Designing a nanobody against the active-site face of thioredoxin

The surface covered by this binder was a largely nonpolar patch on thioredoxin from Oscillospiraceae. It took in the Trp-Cys-Ala-Pro-Cys motif, the helix running on from it and two neighboring loops, with acidic and polar side chains along one rim.

Target sequence: MIVNLDKNSFKTAIQSEKPILVDFWASWCAPCMMQGEILHQLDEKYPDLQIGKVNVDENRELAMQFRVDSIPTMILFKNNKPLELLIGLRPTDALLELFKKHGASV

Starting nanobody: QVQLQESGGGLVQAGGSLRLSCAASGNTSRIEVYGWYRQAPGKEREFVAGIYDDLTVSADSVKGRFTISRDNAKNTVYLQMNSLKPEDTAVYYCAAANPNGATAYWGQGTQVTVSS

A model of the two together, with the target as the first chain:
Amino acid sequence: MIVNLDKNSFKTAIQSEKPILVDFWASWCAPCMMQGEILHQLDEKYPDLQIGKVNVDENRELAMQFRVDSIPTMILFKNNKPLELLIGLRPTDALLELFKKHGASV
Amino acid sequence: QVQLQESGGGLVQAGGSLRLSCAASGNTSRIEVYGWYRQAPGKEREFVAGIYDDLTVSADSVKGRFTISRDNAKNTVYLQMNSLKPEDTAVYYCAAANPNGATAYWGQGTQVTVSS
Repeated sequence: MIVNLDKNSFKTAIQSEKPILVDFWASWCAPCMMQGEILHQLDEKYPDLQIGKVNVDENRELAMQFRVDSIPTMILFKNNKPLELLIGLRPTDALLELFKKHGASV
Repeated sequence: QVQLQESGGGLVQAGGSLRLSCAASGNTSRIEVYGWYRQAPGKEREFVAGIYDDLTVSADSVKGRFTISRDNAKNTVYLQMNSLKPEDTAVYYCAAANPNGATAYWGQGTQVTVSS
């Protein structure tokens, strides 16, 4: 499931006992749009994987808090802890490996 | 600075084919991601296909019909568009960026019109 996150829903989402991948993006960022399509297709194949999207123009405080200074950047969270940091565009198989590593059923 | 020039658009009947080209010039040494995007009247711009090294991705709406490819010797990216449908009618834009860069370069766009 892909959900758009703001400051409040982000705080709740990262507390999950299942891993959630959070994608920091902006509409003016062409490689972010490509990453978004990769995430969409991952979600279609594995709908139980948790994916959150944070628009950095609408959520500048969150981007600053996690020191997101380039996009796309993805962070994998579980139990309120950042477990993986991915700077730049990543293919489906790389993302799937990280979900498996952190206990997702795929 | 990078300049992108699209070509190959035009009018085509449904079921037909077109090949779009995007020639990149200027300082392309840090440009590794290329993509095609489209915008139909009254709609937001949407991703069509992208290429980064060996990775290619196409939107579900064009999967199996459109193929992105790259000729590094000519510094050119292509979009082969087969089995065209009226809903493919849009202005098609080429974009180029580094994989983690905020800066993207955009072409001027080329019109594709698919008649029924």

All structures and binding outcomes here came from computation, and none was measured. Numbering is sequential along each chain and follows no antibody scheme. Residues belong to the binder unless marked as the target's.

At the start, framework residues Tyr37, Phe47 and Trp106 lay against the target helix, as did part of CDR2, while all three CDR loops met target Leu89. Each design was made from, and compared with, the best so far, called the reference. Edits were carried forward only when a design became the reference.

1. Changing Asn98 to Ile in CDR3 left predicted affinity about the same. Asn98 had only grazed target Pro31, and the isoleucine found no lasting partner, so there was apparently little to lose.

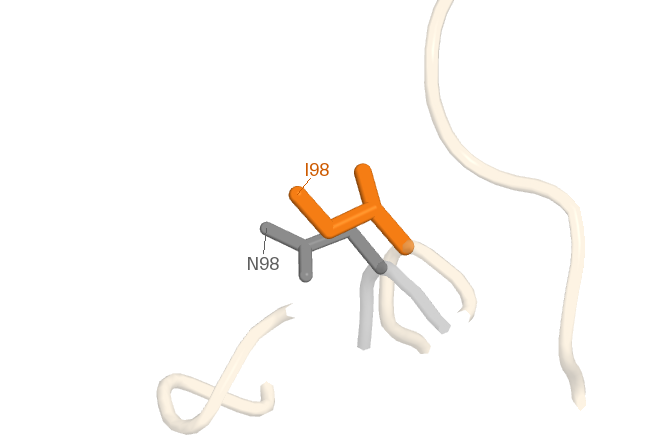
Asn98 to Ile, with the old side chain gray and the new one orange; target residues, blue in close-ups, are too distant to appear here. Only one of the repeated predictions is pictured each time, with dashes for its possible hydrogen bonds; the description keeps to bonds found in a majority of the models.

2. With Val57 to Asn in CDR2, predicted binding was weaker. Valine had rested against target Met34, Glu37 and Ile38, whereas asparagine made a hydrogen bond to target Gln41. An exposed polar bond probably could not repay the lost nonpolar packing.

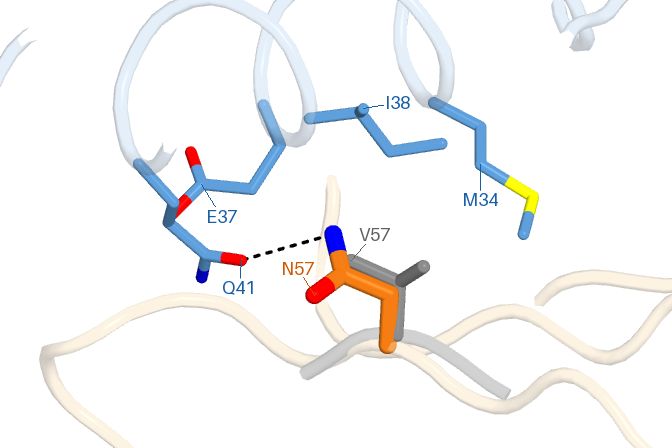
Val57 to Asn beside target Met34, Glu37, Ile38 and Gln41.

3. Ala95 to Gly and Gly101 to Arg, both in CDR3, together scored level with the reference. Position 95 gave up a faint contact with target Ala30, and the arginine only skimmed target Pro31 and Ile71. Neighboring Ala102 gained contact with target Cys29 and Ile71, including a backbone hydrogen bond to the latter, without net benefit.

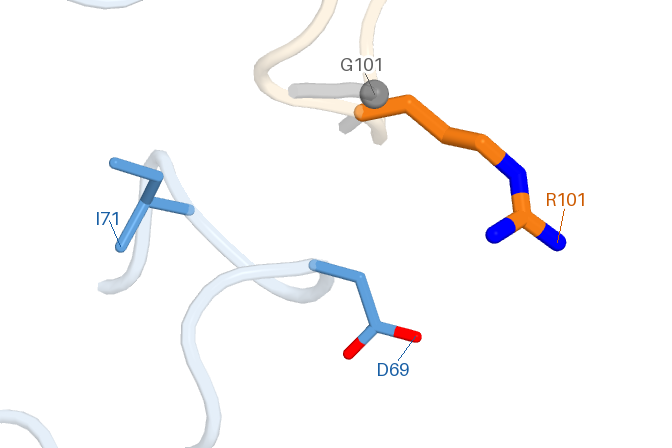
Gly101 to Arg near target Asp69 and Ile71.

4. Pairing Ser58 to Tyr in CDR2 with Ala97 to Met in CDR3 made the modelled interaction much weaker. Position 58 lost its backbone hydrogen bond to target Gln41, while methionine reached target Ala30 as well as Pro31. The binder shifted, bringing Tyr37 onto target Trp28. Either larger side chain could have displaced it.

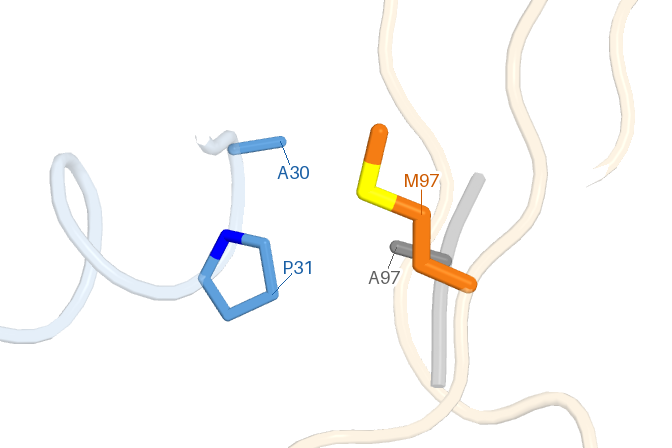
Ala97 to Met with target Ala30 and Pro31.

5. After Tyr52 to Trp and Val57 to Phe in CDR2, predicted affinity decreased. Tryptophan extended the contact with target Leu89 to Arg90 and Pro91, and phenylalanine kept valine's helix partners, but Leu55 came away from target Met34. The bigger rings may have disturbed the fit, though neither was tested alone.

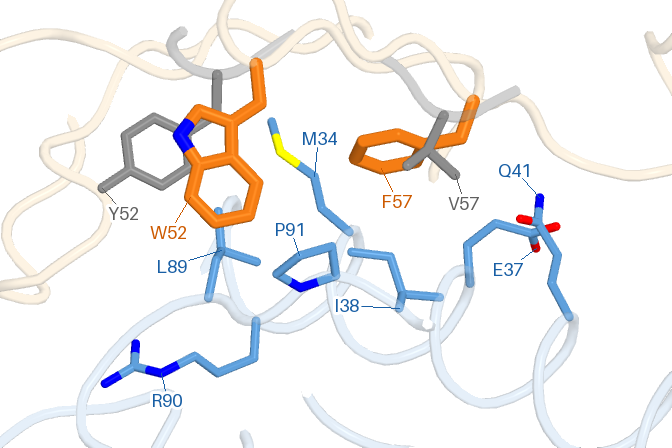
Tyr52 to Trp and Val57 to Phe among target Met34, Glu37, Ile38, Leu89, Arg90 and Pro91.

6. Gly50 to Phe in CDR2 was predicted to weaken binding greatly. Glycine had been just within reach of target Met34, and the edited binder could not be placed reliably. A likely reading is that this spot had no room for a ring.

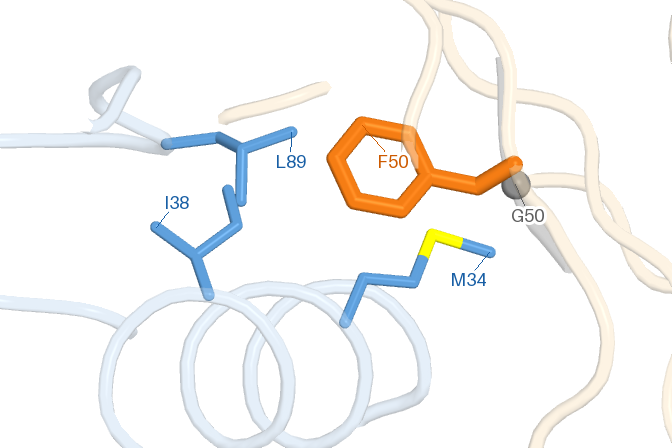
Gly50 to Phe near target Met34, Ile38 and Leu89.

7. The design carrying Thr56 to Ile in CDR2 scored far above the reference and replaced it. Neither side chain held a steady contact with the target, so the contacts do not explain the gain. Isoleucine may have stabilized the segment that presents Leu55 and Val57.

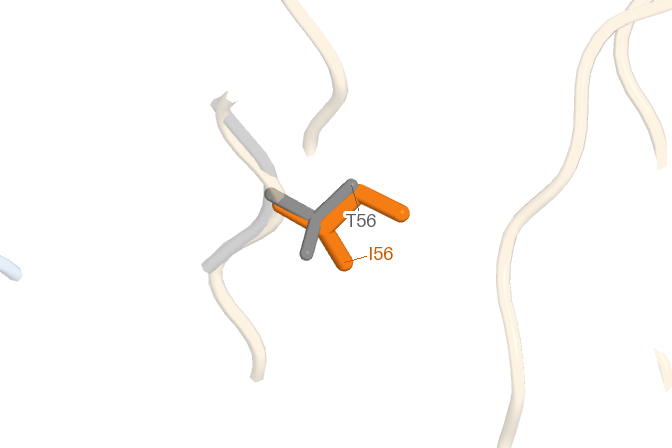
Thr56 to Ile, with no target residue near enough to draw.

8. With Gly50 to Tyr, predicted binding was far weaker. Where glycine had lightly touched target Met34, tyrosine left the binder without a dependable placement. As with phenylalanine, crowding is a plausible cause.

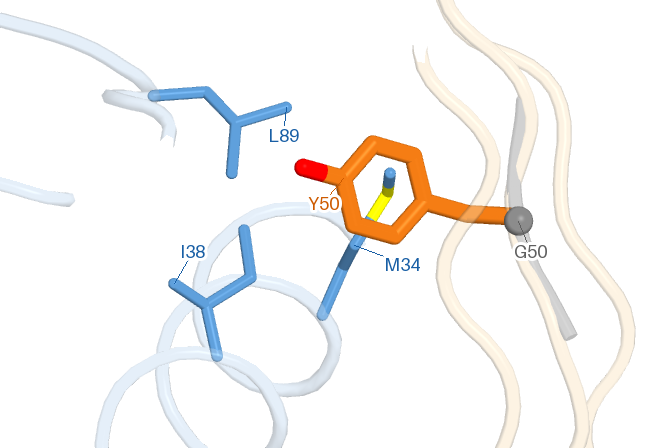
Gly50 to Tyr, overlaid on the earlier pose, with target Met34, Ile38 and Leu89.

9. Pro99 to Thr and Asn100 to Leu in CDR3 left the modelled interaction essentially unchanged. Threonine kept the backbone hydrogen bond to target Leu89 and added packing there and on target Gly88. Leucine firmed up asparagine's light contacts with target Ser70 and Ile87. Meanwhile Leu55 lost target Met34, perhaps offsetting these additions.

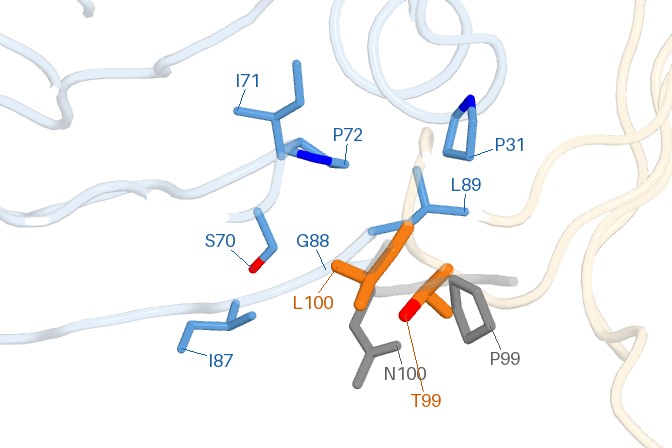
Pro99 to Thr and Asn100 to Leu by target Ser70, Ile87, Gly88 and Leu89.

10. Predicted affinity held steady after Val57 to Ile. Isoleucine preserved the packing against target Met34, Glu37 and Ile38 and reached target Gln41, which also gained a hydrogen bond from Lys63. A similar branched, nonpolar side chain seemed to suit the helix equally well.

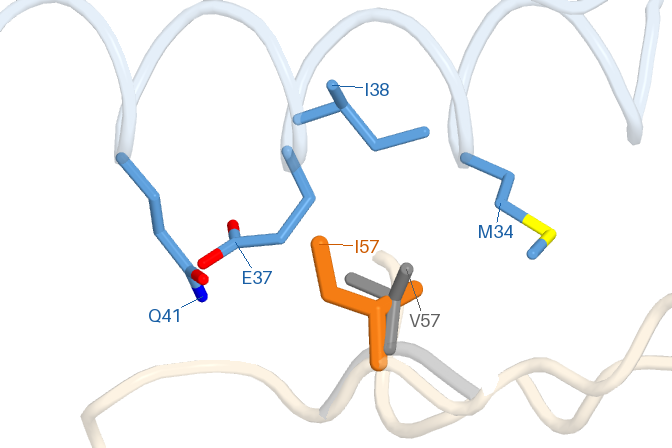
Val57 to Ile against target Met34, Glu37, Ile38 and Gln41.

11. Val57 to Asn, now in the presence of Ile56, scored below the reference. Asparagine retained target Ile38 and bonded to target Gln41, but let go of target Met34 and Glu37. New hydrogen bonds from Asp60 to the helix did not compensate, again suggesting that nonpolar coverage mattered more here.

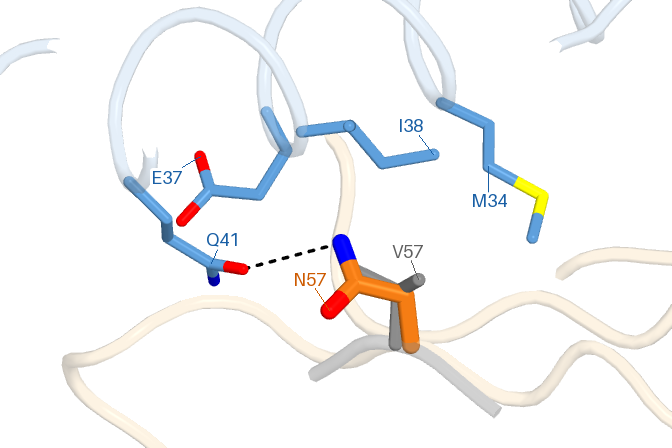
Val57 to Asn facing target Met34, Glu37, Ile38 and Gln41.

12. When Gly50 to Leu was combined with Asn100 to Thr, predicted affinity decreased sharply. Both original residues had made only glancing contacts, and no trustworthy pose emerged for the new design. Designs 6 and 8 cast suspicion on Leu50, although this pair did not separate the edits.

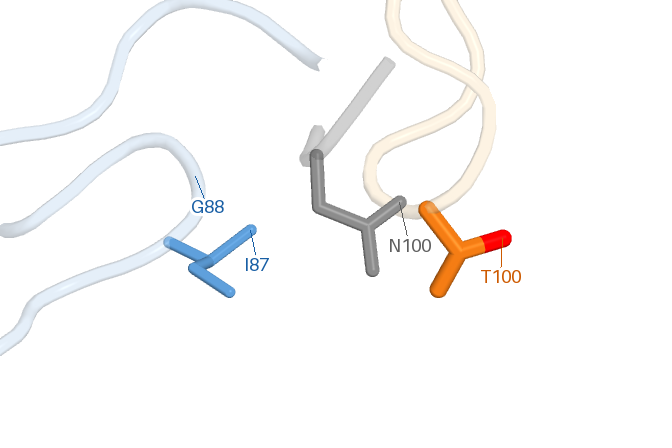
Asn100 to Thr, overlaid on the earlier pose, with target Ile87 and Gly88.

13. Arg30 to Gly in CDR1 and Asn98 to Ser in CDR3 were together predicted to strengthen binding, and both entered the reference. Position 30 had no lasting target contact before or after, and serine brushed target Pro31 as asparagine had. The contacts reveal neither the cause nor which edit mattered.

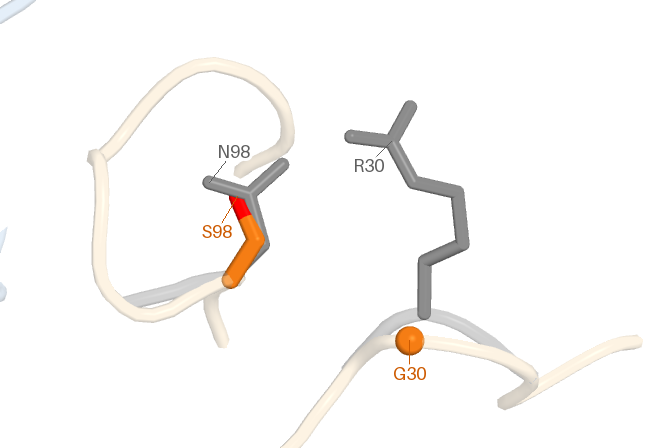
Arg30 to Gly and Asn98 to Ser, with no target residue close enough to show.

14. With Ala95 to Leu and Pro99 to His, the modelled interaction got much weaker. Leucine pressed against target Ala30, which alanine had scarcely reached. Histidine kept the backbone bond to target Leu89 and leaned on target Gly88. Added bulk at either site may have strained the fit, but the contacts show no clear defect.

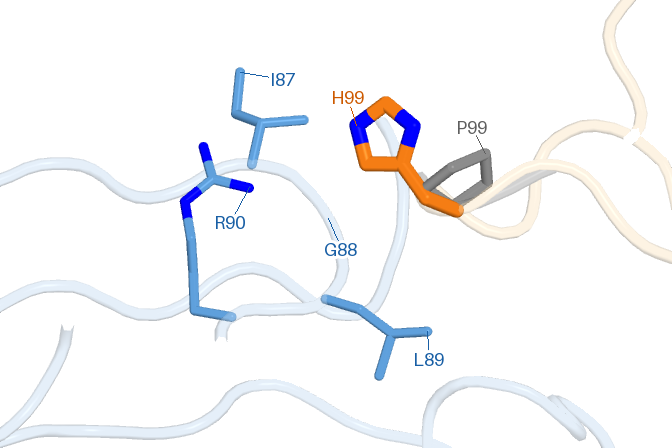
Pro99 to His alongside target Ile87, Gly88, Leu89 and Arg90.

15. On its own, Asn100 to Leu made predicted binding weaker. Leucine stayed loosely near target Ser70, Ile71, Ile87 and Gly88, losing only a faint touch on target Pro72, which explains little. The same edit had been tolerated beside Thr99 on an earlier reference, so its effect may depend on context.

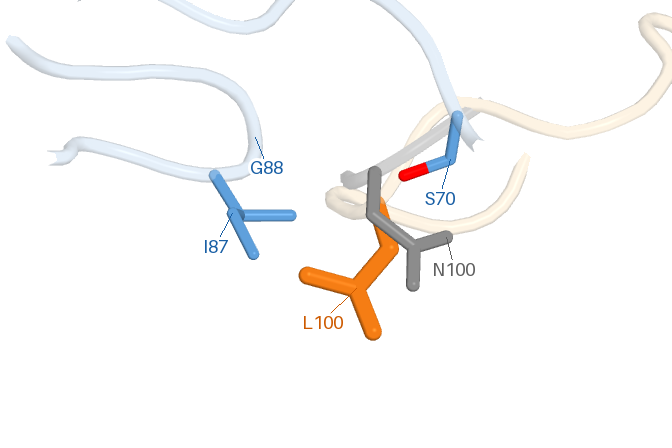
Asn100 to Leu near target Ser70, Ile87 and Gly88.

16. After Ala104 to Asn in CDR3, predicted affinity increased, and this design became the reference. Alanine had lacked a steady partner, whereas asparagine hydrogen-bonded to the backbone of target Ala30. Trp106 also gained a bond to the backbone of target Trp28. A small amide seemed well suited to the exposed main chain of the active-site motif.

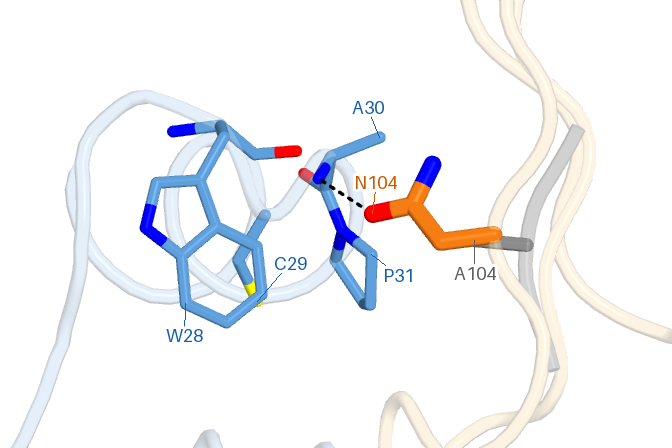
Ala104 to Asn with target Trp28, Cys29, Ala30 and Pro31.

17. The design with Asn100 to Val scored below the reference. In place of asparagine's loose contacts, valine sat against target Gly88 and bonded through its backbone to target Ser70, while Asn104 gained a bond to the backbone of target Trp28. These additions leave the decline unexplained.

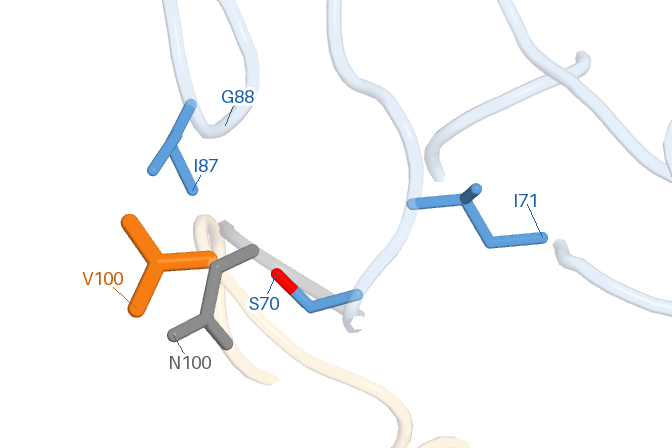
Asn100 to Val among target Ser70, Ile71, Ile87 and Gly88.

18. Pro99 to Thr alone made little difference to predicted binding. Threonine added packing against target Leu89 and preserved the hydrogen bond to it. Because that bond joined two backbones, it presumably did not require proline.

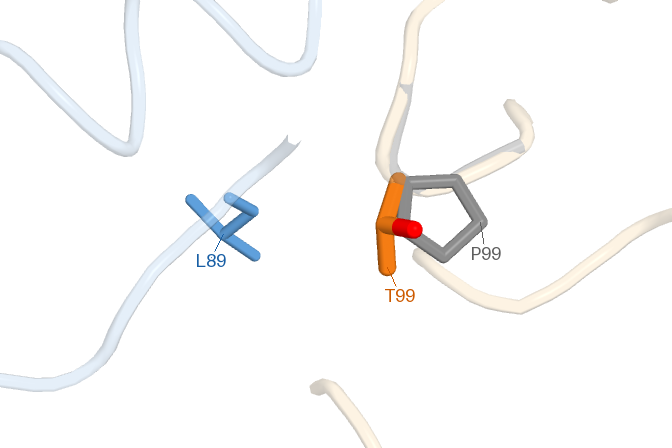
Pro99 to Thr next to target Leu89.

19. With Ser58 to Asn and Asn104 to Trp, predicted binding was much weaker. Position 58 kept its backbone bond to target Gln41. Tryptophan spread over target Trp28 through Pro31, trading the hydrogen bond to the backbone of target Ala30 for one to that of Trp28, and Leu55 lost target Met34. The ring may have disturbed the fit, but Asn58 could also have contributed.

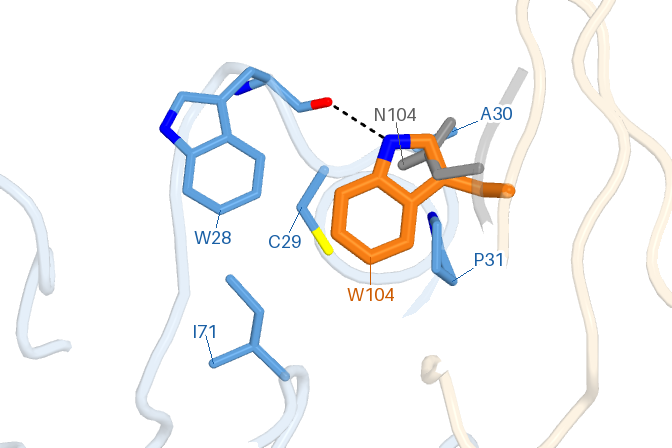
Asn104 to Trp with target Trp28, Cys29, Ala30, Pro31 and Ile71.

Design 16 was the best overall, carrying Arg30 to Gly, Thr56 to Ile, Asn98 to Ser and Ala104 to Asn. Its predicted binding was far stronger than that of the starting nanobody, and its interface was modelled with confidence.

Final nanobody: QVQLQESGGGLVQAGGSLRLSCAASGNTSGIEVYGWYRQAPGKEREFVAGIYDDLIVSADSVKGRFTISRDNAKNTVYLQMNSLKPEDTAVYYCAAASPNGATNYWGQGTQVTVSS

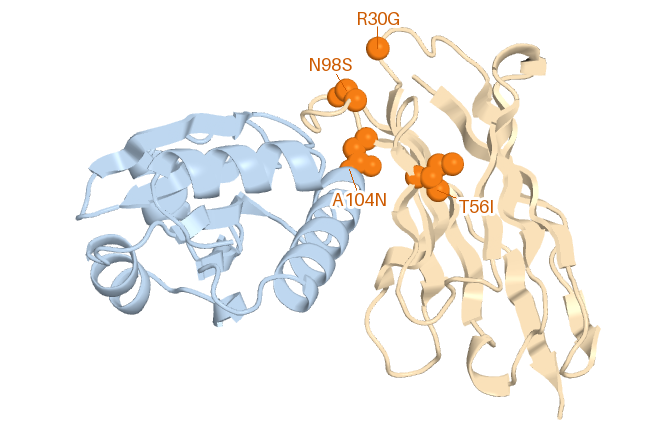
The final complex, with the target pale blue, the binder pale orange and side chains that differ from the start as orange spheres.

The predictions favored a nonpolar center edged by hydrogen bonds. Aromatic Tyr37, Phe47 and Trp106, with aliphatic Leu55, Val57 and Ala97, covered the target helix from Ala30 to Ile38, while Val33 and Tyr52 met target Leu89. Tyr37, Asn104 and Trp106 bonded to the backbone of the target's active-site motif, and the main chain at positions 58 and 99 held target Gln41 and Leu89, respectively.

The favored choices were glycine at 50, isoleucine at 56, valine or isoleucine at 57, proline or threonine at 99, asparagine at 100 and 104, and Gly30 with Ser98 as a pair. The predictions argued against bulk at 50, asparagine at 57 and a lone edit to leucine or valine at 100. Larger residues at 52, 58, 95 and 97, histidine at 99 and tryptophan at 104 deserve caution, though they appeared only in pairs. On this surface, preserving the modelled fit generally counted for more than adding contacts.